Scientist: The target is a DUF309 domain-containing protein from Thermodesulfobacteriota: MMSDDRSPIPGAERSDPTAPLRFEPFQDRPSRDIRNTLSEALAQAITSGGAEPFEQAAARLRLEHPADIYRDYIADRLARYRRALAAISLGITDPLRQGMVLWNERLFFEVHEVLEHAWLQADGRRKLLLQALIRAAGVYIKLEFGYDRQAAKMAGRAREVLATSGDLLRDYFDPADLLAALATLDPVPPQLGPGPDIRHD

The starting nanobody, numbered sequentially along its chain, is: QWQLVESGGGLVQAGGSLRLSCTASGFISDAESMGWYRQTAGNEREWVAFIGQPGRIYYADSVKGRFTISRDNAKNTVYLQMNSLKPEDTAVYYCAAYNLYTQLESWGQGTPVTVSS

A model of the two together, with the target as the first chain:
């Protein structure tokens, strides 16, 4: 839960008093709509293999939401989406590995959006692996917007799933750094999985 | 926390239709996800249909084209329209609502559906 006793956020003296003080999808409807529209467009782009869904969505959203906080978010996400799609388009078809690419760009809400259908369809070991990543992403969604108390509650559940699936995860990444980060609510998430194999000489 | 109440189950002949409803006692926003699951005796609950953010609707392959999920936020209700019912659709149908970020979930008590051959 966002603390209601917090002091005004820096930027309360902005020139547009009707704009929200910060991009905040839990309390601000335009923030939520922008996040949801862009992430849905990313999921479509990954399926189609092309950037047009999120490029077109971003263009429309910029016209609809002229305040700087919205435009800054849209520009930031476009840059990350382009990098993520480029990496995925190099042949990453496994949804769990696609989720790792999104995680490494700090696209935590998008991890939910992209992995949701795969998780619903999965069973057994596969479902546990997808669930572990989705739950861990949920913690970082809350941390990103300052919901530390809620993130702490969620971290306990995420750590339980990671502990249960730890051996299964080693085919993808070592969970130790993530478990440590969740135990302390470290706002900087670790990278997941090895980088490209650079030992080829 | 929500309490979820399913209704609309019953006995129907193969080829028939039923419409299940799930009404929540608390507020359900566009940010919440809802779904239908079903369970036969001795088996785990099987996912059937999902409705999340606007435009995100998914179905299990076994029901695709026959079942339609929809939601009415003004009534805090989600619906499952089940057409062309088969005997293998016989199960107890459960509504679930959950927050995608916390993965906290609430389940209904279930509504039995029997499809006779």
């Amino acid at each position: 839960m966002m603390s209601d006793d917090r002091s005004p956020i820096p930027g309360a003296e902005r020139s547009d008093p009707t704009a929200p003080l910060r991009f905040e999808p839990f309390q601000d409807r335009p923030s939520r709509d922008i996040r949801n529209t862009l992430s849905e467009a990313l999921a479509q782009a990954i399926t189609s293999g092309g950037a047009e869904p999120f490029e077109q969505a971003a263009a429309r959203l910029r016209l609809e939401h002229p305040a700087d906080i919205y435009r800054d978010y849209i520009a930031d996400r476009l840059a990350r989406y382009r990098r993520a799609l480029a990496a995925i388009s190099l042949g990453i078809t496994d949804p769990l590995r696609q989720g790792m690419v999104l995680w490494n760009e700090r696209l935590f809400f998008e991890v939910h959006e992209v992995l949701e259908h795969a998780w619903l369809q999965a069973d057994g070991r596969r479902k546990l692996l997808l669930q572990a990543l989705i739950r861990a992403a949920g913690v970082y969604i809350k941390l990103e917007f300052g919901y530390d108390r809620q993130a702490a509650k969620m971290a306990g559940r995420a750590r339980e799933v990671l502990a249960t699936s730890g051996d299964l995860l080693r085919d993808y990444f070592d969970p130790a750094d993530l478990l440590a980060a969740l135990a302390t609510l470290d706002p900087v998430p670790p990278q997941l999985g090895p980088g490209p194999d650079i030992r080829h000489d | 926390q929500w309490q979820l109440v399913e209704s609309g189950g019953g006995l129907v002949q193969a080829g028939g239709s039923l419409r299940l409803s799930c009404t929540a006692s608390g507020f359900i926003s566009d940010a919440e996800s809802m779904g239908w699951y079903r369970q036969t005796a001795g088996n785990e609950r099987e996912w059937v249909a999902f409705i999340g953010q606007p435009g995100r609707i998914y179905y299990a392959d076994s029901v695709k084209g026959r079942f339609t999920i929809s939601r009415d936020n003004a009534k805090n209700t989600v619906y499952l329209q089940m057409n062309s019912l088969k005997p293998e659709d016989t199960a107890v149908y459960y509504c679930a609502a959950y927050n995608l970020y916390t993965q906290l979930e609430s389940w209904g008590q279930g509504t039995p559906v029997t499809v006779s051959s």

All structures and effects here come from comparing computed predictions, not from measurements.

If I introduce Q53I in the binder's CDR2, does binding go down?

Colleague: No, it is predicted to hold steady. Q53 hydrogen-bonds to the target's N36, whereas isoleucine rests against target F109 and H112 and bonds to E116 through its backbone. Binder T102 gains a backbone bond to target R157, but binder R56 loses its bond to the E113 backbone and its salt bridge with E116. The trades appear to cancel, and the starting design remains the current lead.

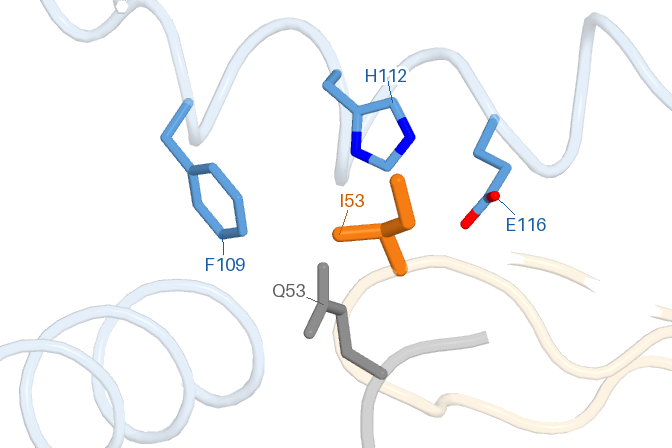
Q53I is shown with the old side chain in gray, the new one in orange, and target F109, H112 and E116 in blue. Dashes in these pictures mark polar contacts in a single prediction; only those that persist from model to model count as bonds in the text.

Scientist: How would you rate P54G, next door in CDR2?

Colleague: Highly beneficial, the prediction says, and it becomes the current lead. Proline only grazes target E40, and glycine only brushes N36, F109 and E113. Elsewhere, binder D30 gains a salt bridge with target R32, F50 meets target W119, and Y58 hydrogen-bonds to target E116, although binder R56 loses its salt bridges and Y101 leaves target F26. Removing the rigid proline ring may let the loop settle more comfortably.

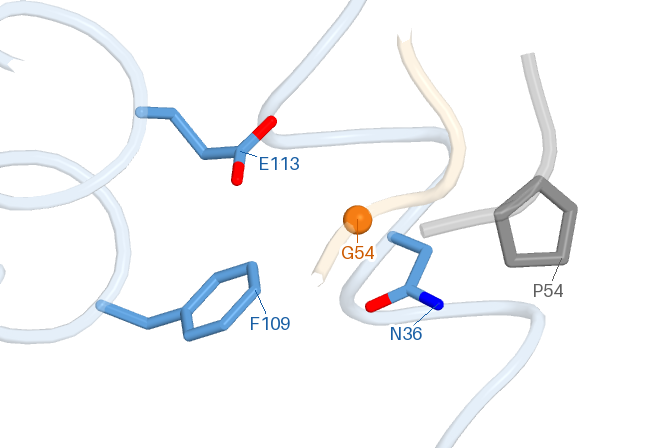
P54G is shown with target N36, F109 and E113.

Scientist: Rank Y101E, in CDR3, against the current lead. Which binds more strongly?

Colleague: The current lead, by a wide predicted margin. The tyrosine lies against target H112, I134, G138, I141 and M154, a largely nonpolar patch where a charged carboxylate would probably be costly to bury. The variant cannot be placed reliably on the target, so its contacts are unknown.

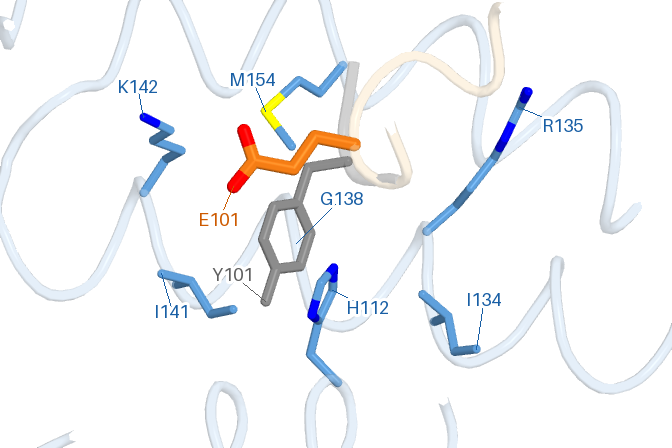
Y101E is shown with target H112, I134, G138, I141 and M154.

Scientist: Does T102N, also in CDR3, retain less affinity than the current lead?

Colleague: Yes, it is predicted to retain far less. T102 hydrogen-bonds to target R157 through its backbone, which asparagine could in principle do too. With no trustworthy arrangement for the variant, the contacts leave the loss unexplained. Threonine stays.

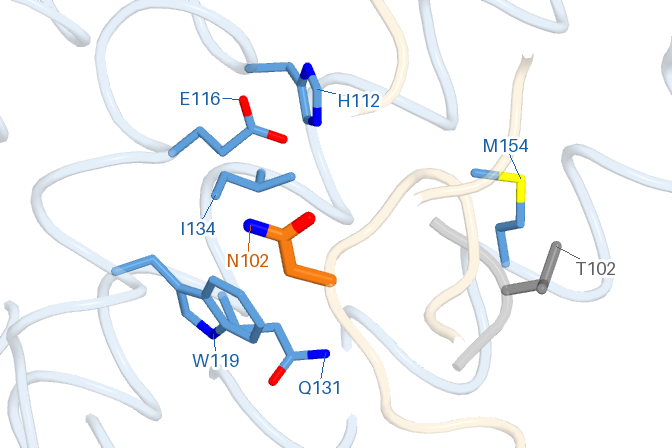
T102N is laid onto the earlier pose, with target H112, W119, I134 and M154.

Scientist: Consider Q103G in the same loop. Does it raise, lower or preserve binding?

Colleague: It raises predicted binding, so the current lead now carries P54G+Q103G. Glutamine leans on target R135 and hydrogen-bonds to it, while glycine hardly reaches Q131 and R135. Giving up contacts does not explain a gain, but less bulk or a freer backbone may help CDR3 fit.

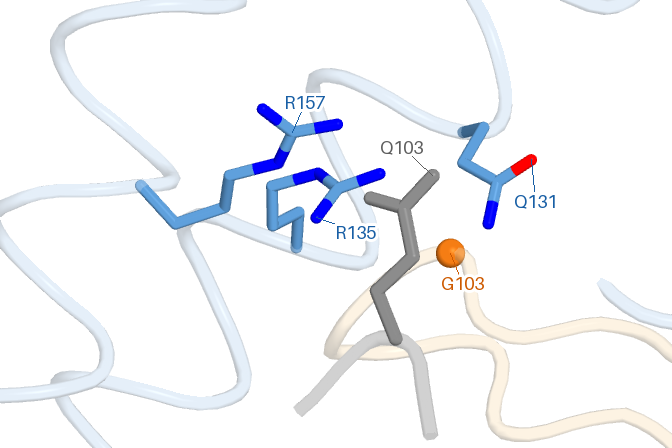
Q103G is shown with target Q131, R135 and R157.

Scientist: Briefly, how does A31D in CDR1 change binding?

Colleague: It leaves modelled binding about as it is. Alanine has no consistent contact with the target, and aspartate just skims target F26. The position seems peripheral, and the change is not carried forward.

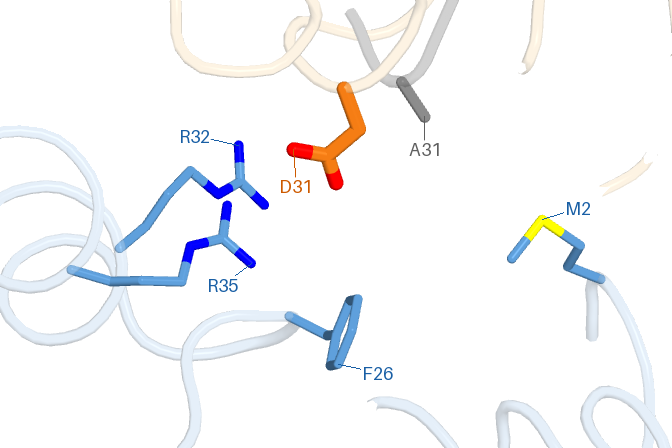
A31D is shown with target M2, F26, R32 and R35.

Scientist: So if I introduce Y101I in CDR3, does binding go down?

Colleague: Yes, it is expected to drop. Isoleucine keeps target H112 and G138 but misses I134, I141 and M154, which tyrosine reaches. Binder Q53 picks up target H112, but L100 loses target I134, and T102 loses its backbone bond, which in the current lead goes to target R135. A short hydrophobic side chain seems unable to span this patch.

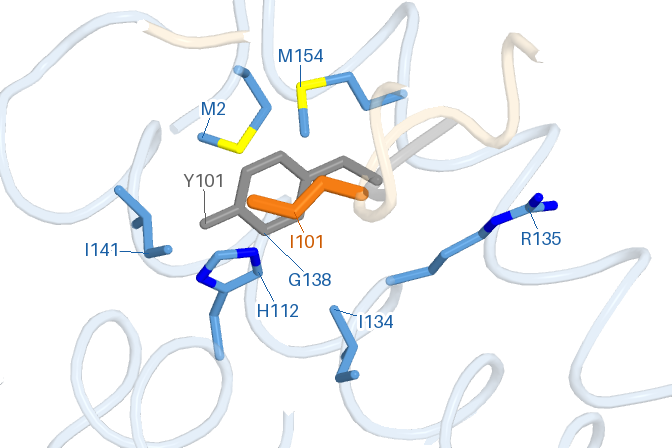
Y101I is shown with target H112, I134, G138, I141 and M154.

Scientist: How do you rate Y101L?

Colleague: Harmful, going by the prediction. Leucine touches target H112, G138 and I141 but gives up I134 and M154. Added contacts from binder Q53 and L100 to target H112 apparently do not compensate. Tyrosine stays, and its broad ring is probably what fits this surface.

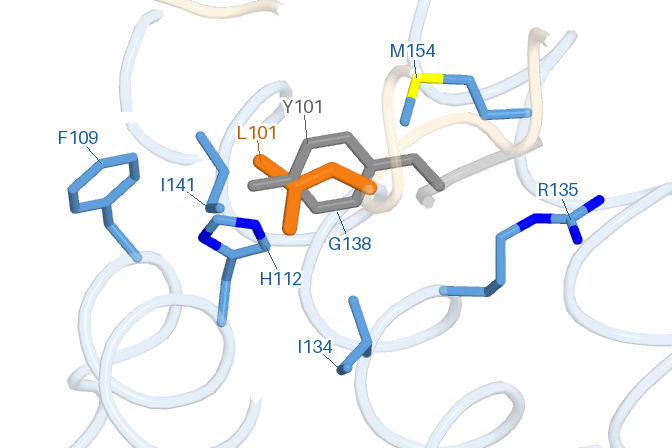
Y101L is shown with target H112, I134, G138, I141 and M154.

Scientist: Which binds more strongly, G54S in CDR2 or the current lead?

Colleague: Neither; they look equivalent as modelled. Glycine makes a backbone hydrogen bond to target N36 in the current lead, while serine nestles against N36 and F109 and hydrogen-bonds to E113. This suggests the earlier gain owes more to removing proline than to anything unique about glycine. The current lead keeps G54.

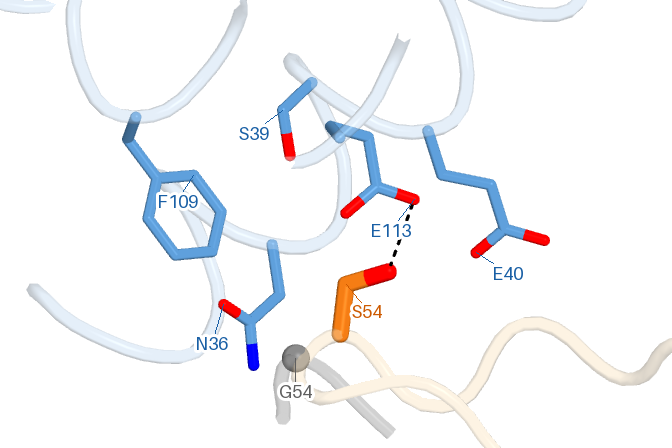
G54S is shown with target N36, F109 and E113.

Scientist: Does R56F, in CDR2, retain less affinity than the current lead?

Colleague: Yes, its predicted affinity is much lower. Arginine lies along target E40 and hydrogen-bonds to the backbone of E113. Phenylalanine contacts target N36, S39, E40 and E113, but offers that acidic area neither a positive charge nor a side-chain donor. Binder S33 and Q53 gain hydrogen bonds, yet Y58 loses its hold on target E116, and Y101 slips off target I141.

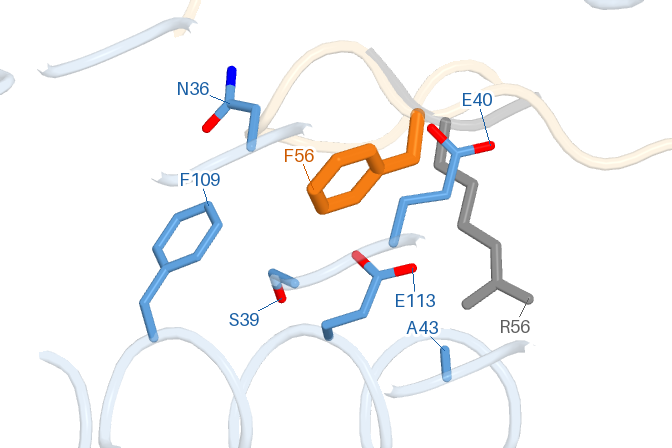
R56F is shown with target N36, S39, E40 and E113.

Scientist: Take G103R in CDR3. Does it raise, lower or preserve binding?

Colleague: It lowers computed binding sharply. Where glycine scarcely meets target Q131 and R135, arginine presses against R135 and brings its positive charge close to both R135 and R157. Repulsion is the likely cause, perhaps with crowding, which would also fit glycine outranking glutamine here.

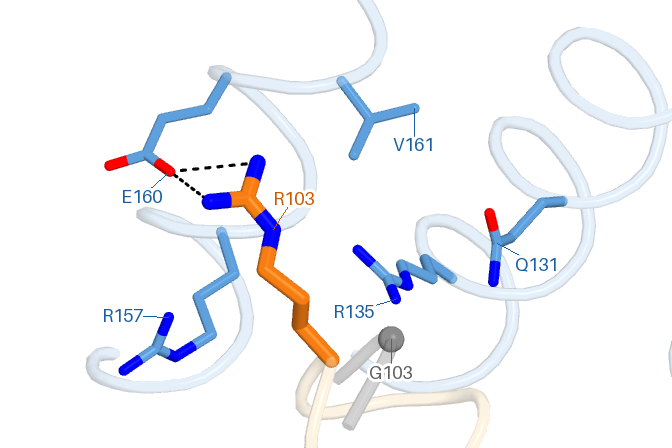
G103R is shown with target Q131, R135 and R157.

Scientist: What does R56Y in CDR2 do to binding?

Colleague: It severely erodes predicted binding. Tyrosine keeps the contact with target E40 but, despite its hydroxyl, drops arginine's bond to the E113 backbone. Target E116 gains contacts with binder S33 and L100 while again losing Y58. A polar ring seems a poor substitute for a long, positive side chain.

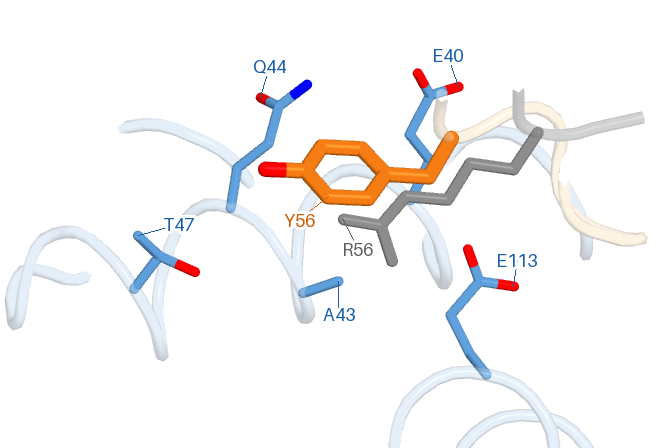
R56Y is shown with target E40, A43 and E113.

Scientist: If I introduce N99S in CDR3, does binding go down?

Colleague: Yes, it drops steeply in the prediction. Neither asparagine nor serine holds a lasting contact with the target, yet the binder shifts, separating its Y98 from target W119 and its L100 from target I134. N99 may support the loop shape that presents those neighbours, and it stays.

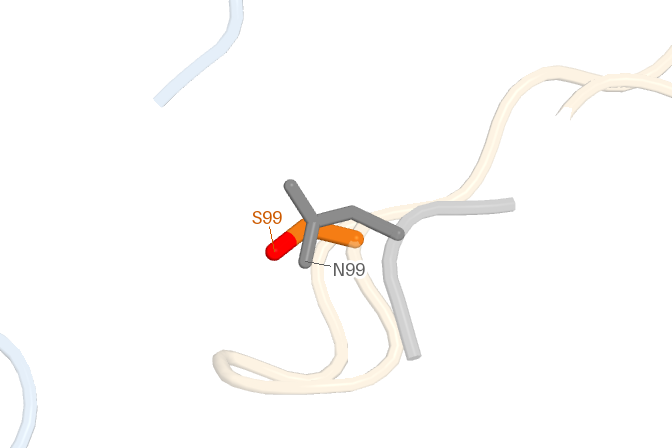
N99S is shown with no target residue near enough to be drawn.

Scientist: Rank G52K, in CDR2, against the current lead.

Colleague: The current lead is predicted to bind far more strongly. Glycine makes only glancing contact with target E116, whereas lysine forms salt bridges with E113 and E116. However, the binder moves: its F50 leaves target W119, and its Q53 and Y58 lose their hydrogen bonds to E116. The charge suits the site, but there is probably too little room for the side chain.

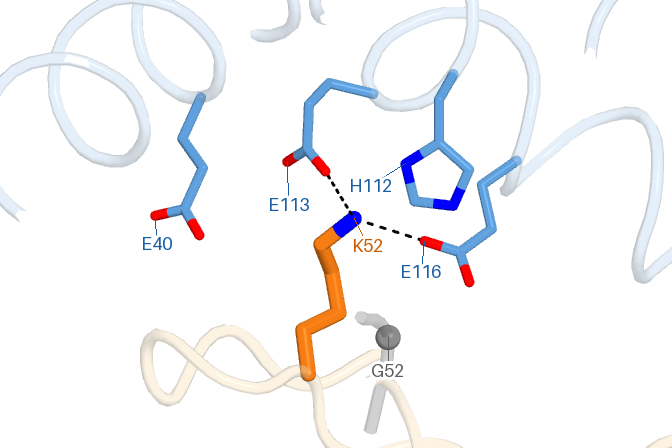
G52K is shown with target E40, H112, E113 and E116.

Scientist: Does the R56N variant retain less affinity than the current lead?

Colleague: Yes, far less, as computed. Asparagine still touches target E40 and hydrogen-bonds to E113, in place of arginine's bond to that residue's backbone. Despite new contacts from binder S33, Q53 and G54, Y58 loses its bond to target E116 and L100 leaves target I134. Every replacement tried here removes both the positive charge and that Y58 bond, so either could matter.

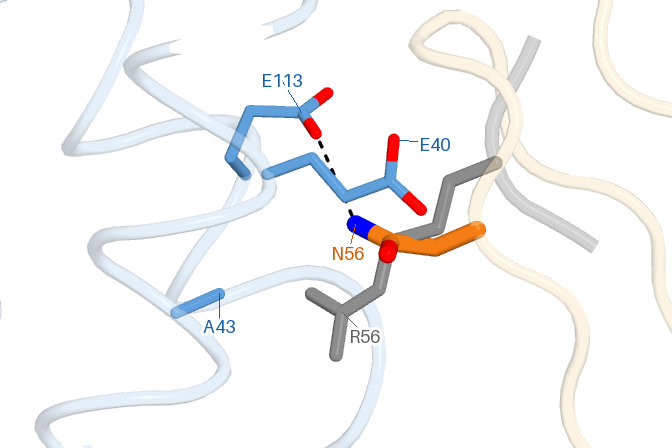
R56N is shown with target E40, A43 and E113.

Scientist: Consider L100F in CDR3. Is binding raised, lowered or preserved?

Colleague: Preserved, according to the prediction. Leucine sits against target W119 and I134. Phenylalanine keeps both, adds H112, E116 and Q131, and bonds to R135 through its backbone. Meanwhile, binder Y101 loses target I141 and T102 loses its own backbone bond to R135. The larger ring seems to gain at its neighbours' expense, and leucine stays.

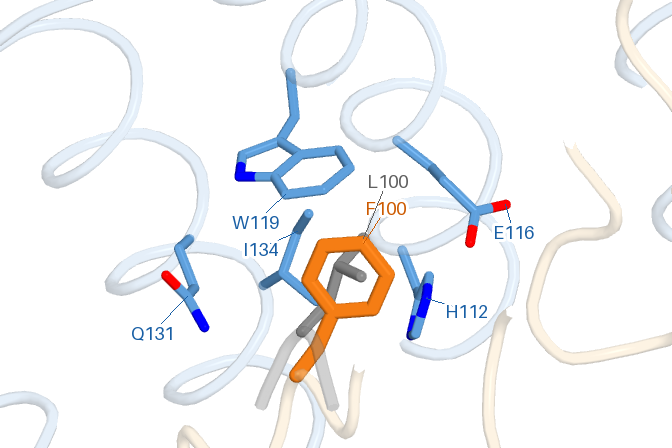
L100F is shown with target H112, E116, W119, Q131 and I134.

Scientist: Which design ranks best overall?

Colleague: P54G+Q103G, which is predicted to bind far better than the start, with moderate confidence in its modelled interface. Its sequence is: QWQLVESGGGLVQAGGSLRLSCTASGFISDAESMGWYRQTAGNEREWVAFIGQGGRIYYADSVKGRFTISRDNAKNTVYLQMNSLKPEDTAVYYCAAYNLYTGLESWGQGTPVTVSS

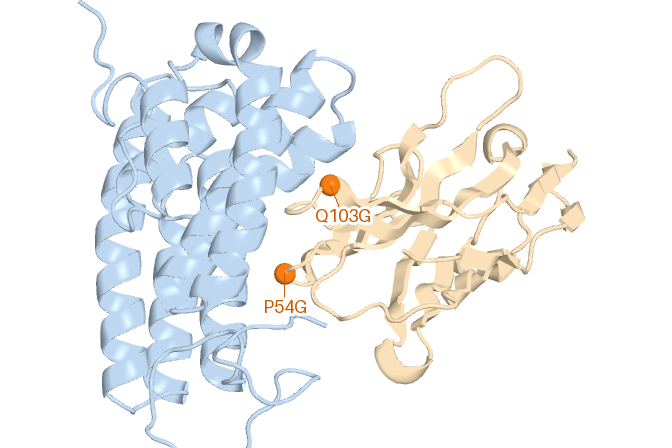
The whole complex is shown with the target in pale blue, the binder in pale orange and the P54G+Q103G positions as orange spheres.

Scientist: What does this target want from a binder?

Colleague: The predictions favor aromatic and hydrophobic side chains laid across its helices. Binder Y101 covers the patch formed by target H112, I134, G138, I141 and M154, and outranks isoleucine, leucine and especially glutamate. Binder Y98 and L100 meet target W119, with phenylalanine tolerated at 100. The binder's framework W47 and CDR2 F50 and Y58 gather around target L120, though no variant tests them directly.

Facing the target's acidic E40, E113 and E116, the predictions favor arginine at binder position 56 and an intact hydrogen bond from Y58 to E116. They also favor small residues in the binder's loops, with glycine at 52 and 103 and glycine or serine at 54, along with keeping N99 and T102. Positions 31 and 53 tolerate the changes tried.

They disfavor proline at 54, the neutral replacements tried at 56, a positive charge at 103 beside the target's arginines, and a long side chain at 52, even one that forms salt bridges.